# Fitting a nanobody to the strands of a MORN repeat protein

This site on a MORN repeat protein from Flavobacteriaceae poses a mixed chemical problem. Its strands expose leucine, isoleucine and phenylalanine among lysine, arginine and glutamate, so a binder has to cover greasy surface without stranding the neighbouring charges.

Target sequence: MKFVVFISILFFVSCKINRTNKGIAVGKWKYVSGTTSERLVITGKYDRKGREKGVWKYYRNDTLFRSEKYFYPYSADVLFHKNGKVSEIGKSFTSQNKWTKTGTWYYFNEHEKLTDSITFEN

Starting nanobody: DVQLVESGGGLVQAGGSLRLSCAASGFTFSNNNMYWGRQAPGKGREWVSFIDDDGSQTAYASSVKGRFTISRDNAKNTLYLQMNNLKPEDTALYYCAKRDAYYYEPDEDSWGQGTQVTVSS

The predicted pose of the binder on its target:
């Protein structure tokens, strides 16, 4: 019985995203939900403890509408109008799957002119 | 359908009070952040107040802070705005809006038709 086994199996890494380690989400993740006409895509990373890290991006029908840069449990957040211009800038924190605005948030019209600010008290 | 129906508007003298209600249906009310906005004749829309899905966080525009109070009753699927010490510049069409508490995006709010508030001097 003679079979040729290539070491190239060590380079066969087919699933580098959506991994868990002992039930904890780790590494790169991509979430897809909704219908074809209202498709939501969320991409980002988790650290080894299942905490958000790096930049998380939210797309509606392939249009970016929200970007978060994590310093867990806090993020620096930017949201976008459908035309790609900045709509909102601020900070948030995540506790038990609840995303909560904190501090002062700045709001911009579709020409990126400041129109308002809101201070969220926590 | 999503439906948001405002009520409680009317004519009131300066210094008076009104309580607005927003009845919600067609979505899970307790999964949504809620807003009050207003639009005066010939002017753009203006943000007024915010309350998160469980009512633990609120915020107000500087022009109404200390005079207006937002609240919600998730058992009744109803949003409220208590407006005290009303001024002529508060005259506007008041409307409620919803945003998903987690998958929030800025240009996809659902809005009610509004209720008119008129403050006479």
């Amino acid at each position: 019985m003679k079979f040729v086994v290539f070491i190239s199996i060590l380079f066969f890494v087919s699933c580098k995203i959506n991994r868990t380690n002992k039930g904890i989400a780790v590494g790169k993740w991509k979430y897809v939900s909704g219908t074809t006409s209202e498709r939501l895509v969320i991409t980002g990373k988790y650290d080894r403890k299942g905490r958000e890290k790096g930049v998380w991006k939210y797309y509606r029908n392939d249009t970016l509408f929200r970007s978060e840069k994590y310093f867990y449990p806090y993020s620096a957040d930017v949201l976008f109008h459908k035309n790609g211009k900045v709509s909102e800038i601020g900070k948030s924190f995540t506790s038990q799957n609840k995303w909560t605005k904190t501090g002062t948030w700045y709001y911009f019209n579709e020409h990126e002119k400041l129109t308002d600010s809101i201070t969220f008290e926590n | 359908d999503v439906q948001l129906v405002e009520s409680g508007g009317g004519l009131v003298q300066a210094g008076g009070s009104l309580r607005l209600s927003c009845a919600a249906s067609g979505f899970t009310f307790s999964n949504n952040n809620m807003y009050w906005g207003r639009q005066a004749p010939g002017k753009g829309r203006e943000w007024v107040s915010f309350i998160d899905d469980d009512g633990s966080q609120t915020a107000y525009a500087s022009s109404v802070k200390g005079r207006f109070t937002i609240s919600r009753d998730n058992a009744k699927n109803t949003l409220y705005l208590q407006m005290n010490n009303l001024k002529p510049e508060d005259t506007a069409l008041y409307y409620c809006a919803k945003r998903d508490a987690y998958y929030y995006e800025p240009d996809e709010d659902s809005w009610g038709q509004g209720t008119q508030v008129t403050v006479s001097s």

Nothing here was measured: the structures were predicted, and every statement about binding was inferred from them. Numbering runs sequentially along each chain and follows no antibody scheme.

## 1. P106W

Pro106 in the binder's CDR3, which lay against target Leu79, Phe80 and Ser87, became tryptophan. The change was predicted to be severely damaging. No reliable pose emerged, but a bulky indole may not fit where the compact proline ring sat.

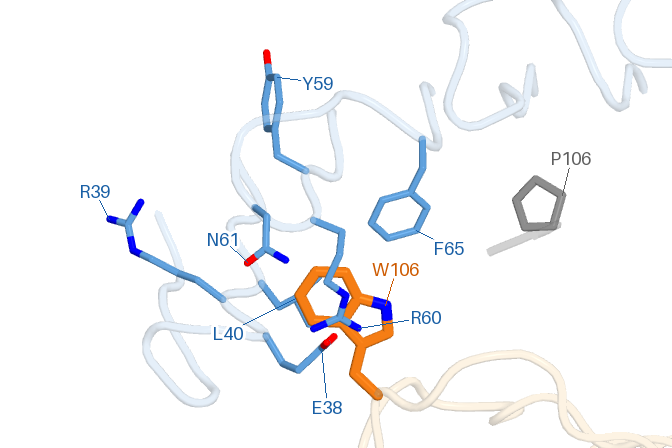
P106W overlaid on the earlier pose near target Leu40, Arg60 and Phe65, with the old side chain gray, the new one orange and target residues blue. These views use one predicted model apiece and draw its polar contacts as dashes; the text follows the consensus of the predictions, so the two can differ.

## 2. R99K

Lysine replaced CDR3 Arg99, which formed a salt bridge with target Glu88 while sitting near the like charge of target Lys101. This was predicted to be damaging, and the binder could not be placed with confidence. Positive charge alone seemed insufficient; arginine's reach or forked tip may matter.

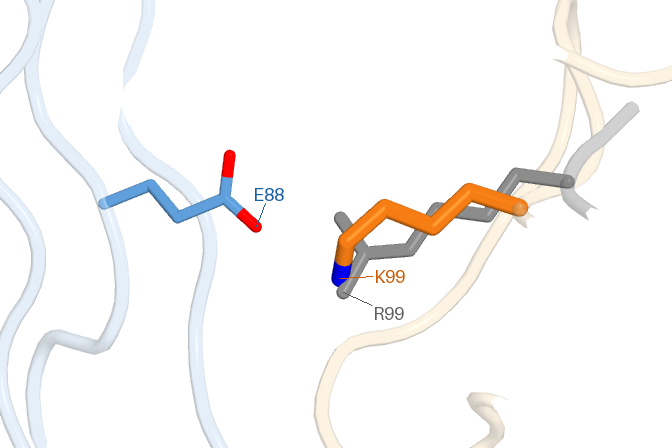
R99K beside target Glu88.

## 3. E105A

CDR3 Glu105, which touched target Phe65 and Arg60 and formed a salt bridge with the latter, was trimmed to alanine. Predicted to be advantageous, this variant became the current lead.

Ala105 kept the Phe65 contact, while binder Glu108 switched its salt bridge from target Lys82 to Arg60. Binder Tyr102 also gained a hydrogen bond to the backbone of target Asn97. A methyl group probably suited the phenyl ring better, with another acid available to pair with the arginine.

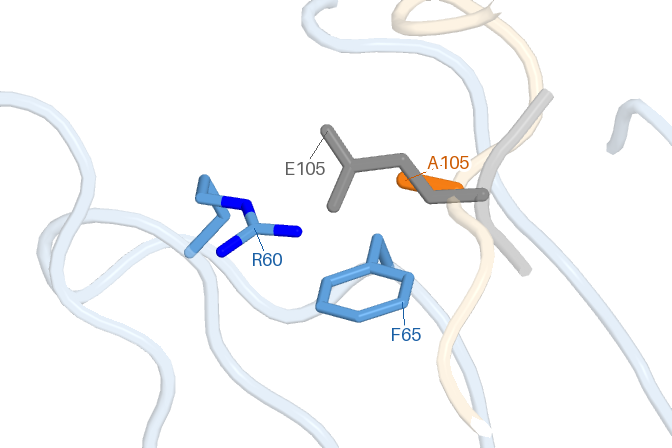
E105A with target Arg60 and Phe65.

## 4. Y103D

Aspartate replaced CDR3 Tyr103, whose ring rested on target Leu40, Ile42 and Tyr58. The predicted effect was strongly damaging. There was no dependable pose, though exchanging an aromatic ring for a charge would plausibly be costly on such a hydrophobic patch.

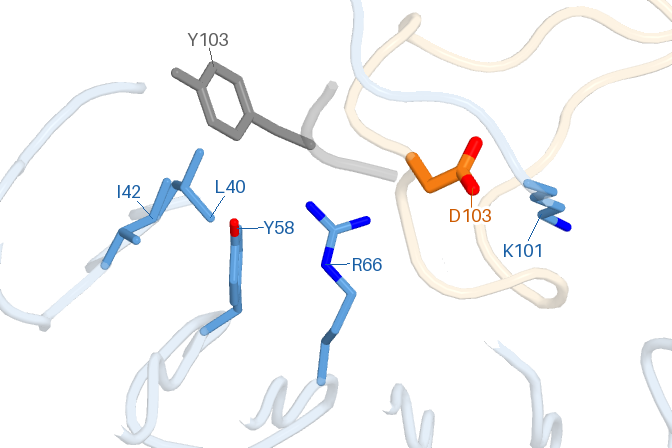
Y103D overlaid on the earlier pose near target Leu40, Ile42 and Tyr58.

## 5. D52Y and D107G

CDR2 Asp52, paired with target Lys98, became tyrosine. CDR3 Asp107, hydrogen-bonded to target His81 and the Lys82 backbone, became glycine. Together they were predicted to be severely damaging, leaving the complex uncertain. Either loss of polar contacts could have been responsible.

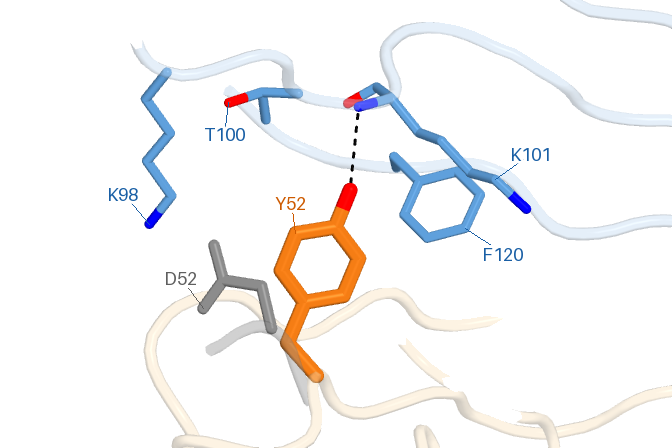
D52Y among target Lys98, Thr100, Lys101 and Phe120.

## 6. F50M and A59G

In CDR2, Phe50 and Ala59 both leaned on target Phe120; they became methionine and glycine. The pair was predicted to be advantageous and joined E105A in the current lead.

Met50 reached across target Tyr107, Ile118 and Phe120, while Gly59 only grazed the strand. Binder Thr58 and Tyr60 gained backbone-to-backbone hydrogen bonds with target Glu121 and Thr119, respectively. Framework Glu46 met target Asp116, although the Tyr102 bond to target Asn97 disappeared. A flexible hydrophobe and one less methyl may have let the backbones approach, but neither change can be credited alone.

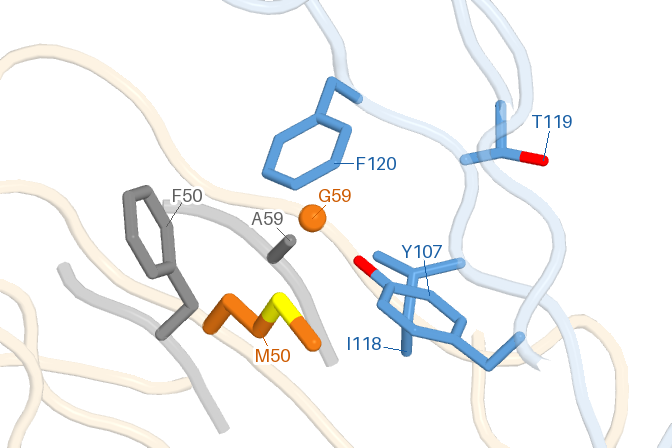
F50M and A59G with target Tyr107, Ile118, Thr119 and Phe120.

## 7. P106I

Isoleucine took the place of binder Pro106 against target Leu79, Phe80 and Ser87. It was predicted to be highly damaging and gave no trustworthy pose. Hydrophobicity apparently could not substitute for proline's shape or its restraint on the loop.

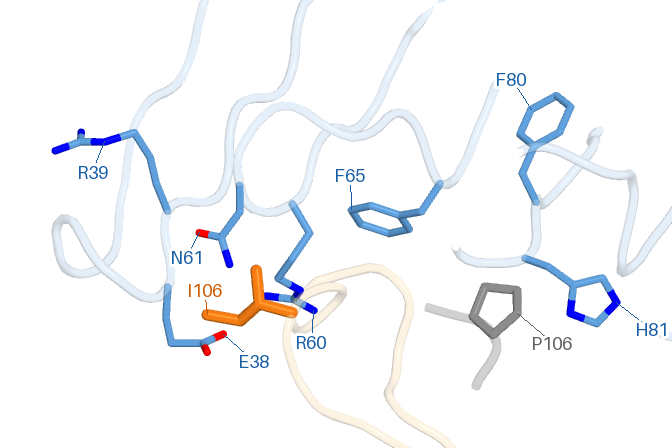
P106I overlaid on the earlier pose near target Phe65, Phe80 and His81.

## 8. D107V

Binder Asp107 became valine. The aspartate had rested on target His81 and hydrogen-bonded to it and to the Lys82 backbone, despite the nearby negative charge of target Glu110. The change was predicted to be severely damaging, with no reliable placement. Valine's side chain cannot make those bonds, which probably outweighed any relief from repulsion.

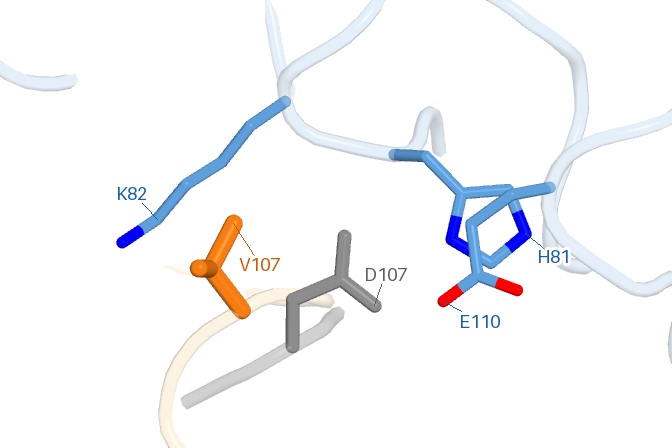
D107V overlaid on the earlier pose beside target His81, Lys82 and Glu110.

## 9. R99G

Binder Arg99, still paired with target Glu88 and close to Lys101, was reduced to glycine. The prediction was that this would be strongly damaging. No convincing pose remained; a missing salt bridge and a looser CDR3 were both plausible causes.

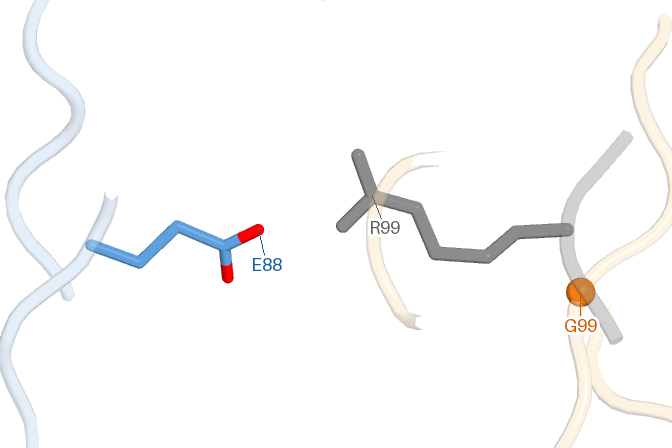
R99G beside target Glu88.

## 10. G59S and Y103F

Serine replaced binder Gly59, which skimmed target Ile118, Thr119 and Phe120. Phenylalanine replaced binder Tyr103, which contacted target Leu40 and Ile42 and made a backbone hydrogen bond to Arg60. The combination was predicted to be highly damaging, and its pose was uncertain. Serine may have crowded the strand, or the tyrosine hydroxyl may have mattered in a way the contacts did not reveal.

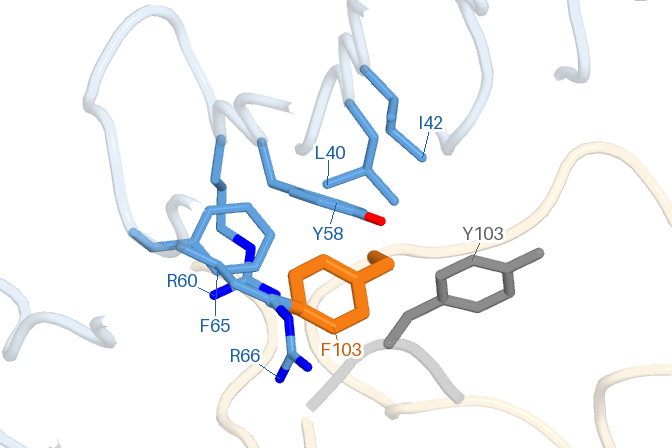
Y103F among target Leu40, Ile42, Tyr58 and Arg60.

## 11. Y104G

CDR3 Tyr104 lay against target Leu79 and Lys101 and hydrogen-bonded to Glu88 and Lys101. Changing it to glycine was predicted to be strongly advantageous, and this was carried into the current lead.

Gly104 only brushed target Arg60, Phe65 and Leu79, so new contacts did not explain the gain. However, binder Arg99 no longer sat near target Lys101. Removing the ring may have let the loop settle with less strain and repulsion. A side chain with many contacts can still cost more than it contributes.

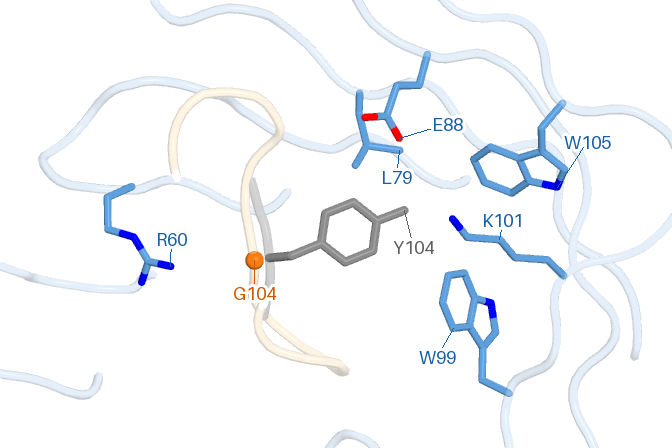
Y104G with target Arg60, Leu79, Glu88 and Lys101.

## 12. T58F and E108Y

Binder Thr58, in light contact with target Thr119, Phe120 and Glu121, became phenylalanine, and binder Glu108, paired with target Arg60, became tyrosine. This variant was predicted to be damaging.

Phe58 made a backbone hydrogen bond with Glu121 and, along with binder Tyr60, packed against it. Tyr108 lay on target Arg60 and Lys82. The added packing perhaps failed to repay the lost salt bridge, though the changes were not tested separately.

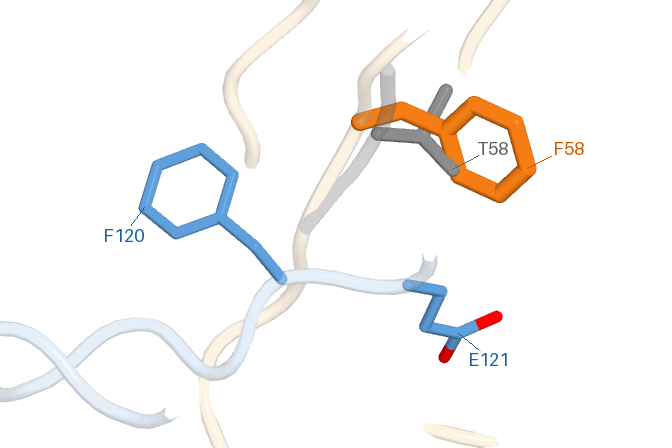
T58F beside target Phe120 and Glu121.

## 13. P106E

Glutamate replaced binder Pro106, now seated on target Leu79, Ser87 and Glu88. The result was predicted to be severely damaging. Glu106 scarcely reached target His81, and neighbouring binder Asp107 lost its hydrogen bonds to His81 and the Lys82 backbone. This suggested that proline also positioned the next residue, a role consistent with the tryptophan and isoleucine results.

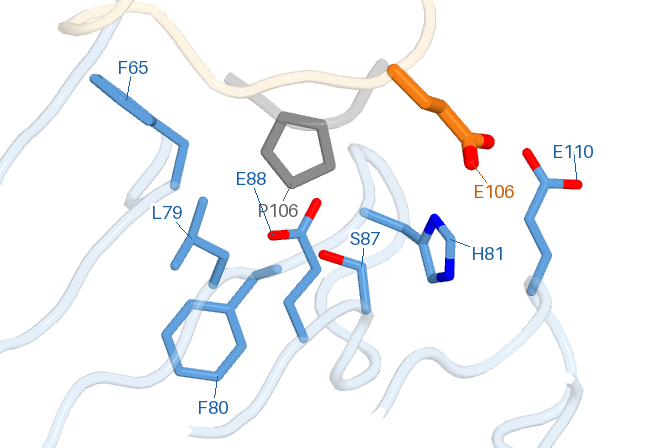
P106E among target Leu79, His81, Ser87 and Glu88.

## 14. M50D and Y103W

Binder Met50, spanning target Tyr107, Ile118 and Phe120, became aspartate, while binder Tyr103, on target Leu40 and Ile42, became tryptophan. Jointly they were predicted to be strongly damaging.

Trp103 preserved that packing and the backbone bond to target Arg60, but Asp50 retained only Phe120. Binder Trp47 gained a backbone hydrogen bond to target Asp116, while binder Glu46 and Asp107 lost their packing against target Asp116 and Lys82, respectively. A carboxylate on hydrophobic surface seemed the likelier culprit, without clearing the tryptophan.

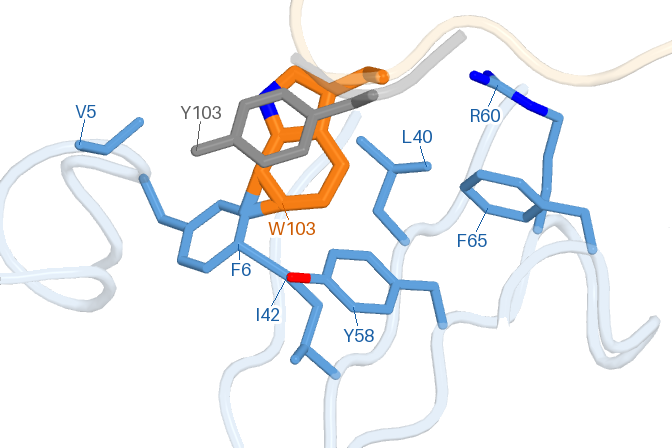
Y103W with target Leu40, Ile42, Tyr58 and Arg60.

## 15. D107P

Proline replaced binder Asp107, which both touched and hydrogen-bonded to the target's His81–Lys82 loop. This was predicted to be highly damaging, and no credible pose was found. As with valine, the side chain could not hydrogen-bond, and the ring may also have distorted CDR3.

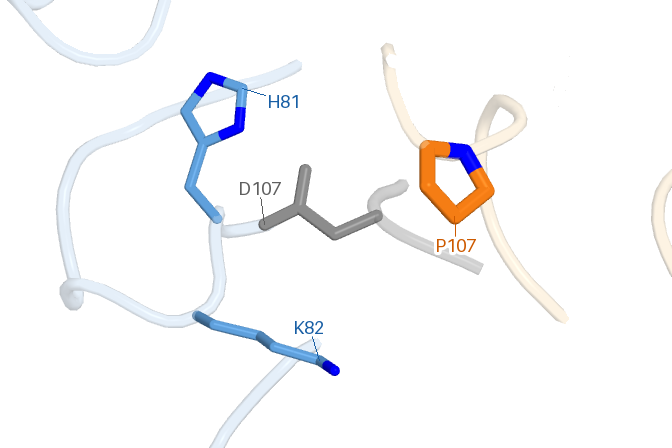
D107P overlaid on the earlier pose beside target His81 and Lys82.

## 16. R99D and D107T

Binder Arg99, the partner of target Glu88, became aspartate, and binder Asp107, bonded to target His81 and Lys82, became threonine. The predicted effect was severely damaging, with the pose unresolved. Aspartate could repel Glu88, and threonine may imitate a carboxylate poorly; both positions had already been sensitive to single changes.

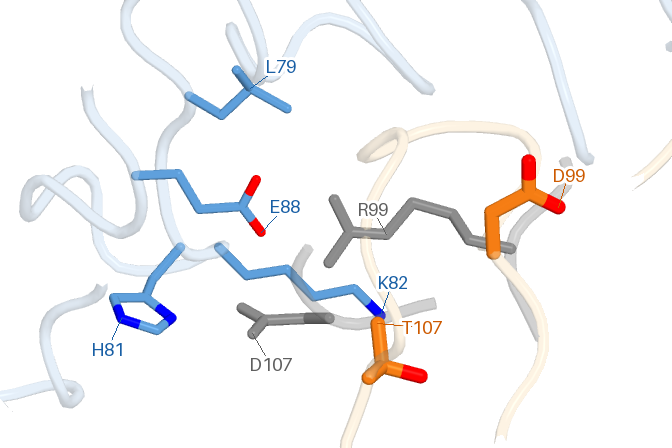
R99D and D107T overlaid on the earlier pose near target Leu79, His81, Lys82 and Glu88.

## What the predictions favor

The best design was variant 11, combining E105A, F50M, A59G and Y104G. Together these were predicted to be strongly advantageous over the start, with a confidently modelled interface.

Final sequence: DVQLVESGGGLVQAGGSLRLSCAASGFTFSNNNMYWGRQAPGKGREWVSMIDDDGSQTGYASSVKGRFTISRDNAKNTLYLQMNNLKPEDTALYYCAKRDAYYGAPDEDSWGQGTQVTVSS

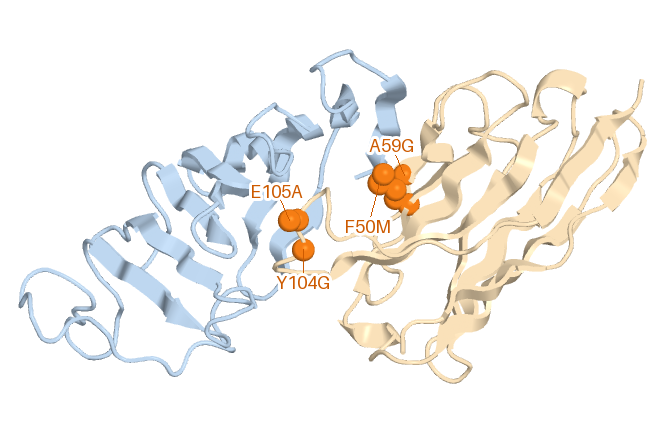
The whole final complex, with the target pale blue, the binder pale orange and side chains that differ from the start as orange spheres.

In CDR3, the predictions favor Arg99 paired with target Glu88, Pro106 seated on target Leu79 and Ser87, and Asp107 hydrogen-bonded to the target's His81–Lys82 loop. They also favor Tyr103 over target Leu40 and Ile42, followed by small residues at 104 and 105, leaving binder Glu108 to pair with target Arg60.

Elsewhere, they favor hydrophobic Trp47 and Met50 against the target surface around Ile118, with Gly59 beside the paired backbones. Binder Asp52, Asp53 and Asp54 surround target Lys98. None of these binder positions was varied alone, so their individual importance is less certain.

The predictions argue against putting charges on the hydrophobic patches, restoring the larger residues at 104 and 105, or replacing Arg99, Pro106 or Asp107, where even the conservative exchange of arginine for lysine was unfavorable.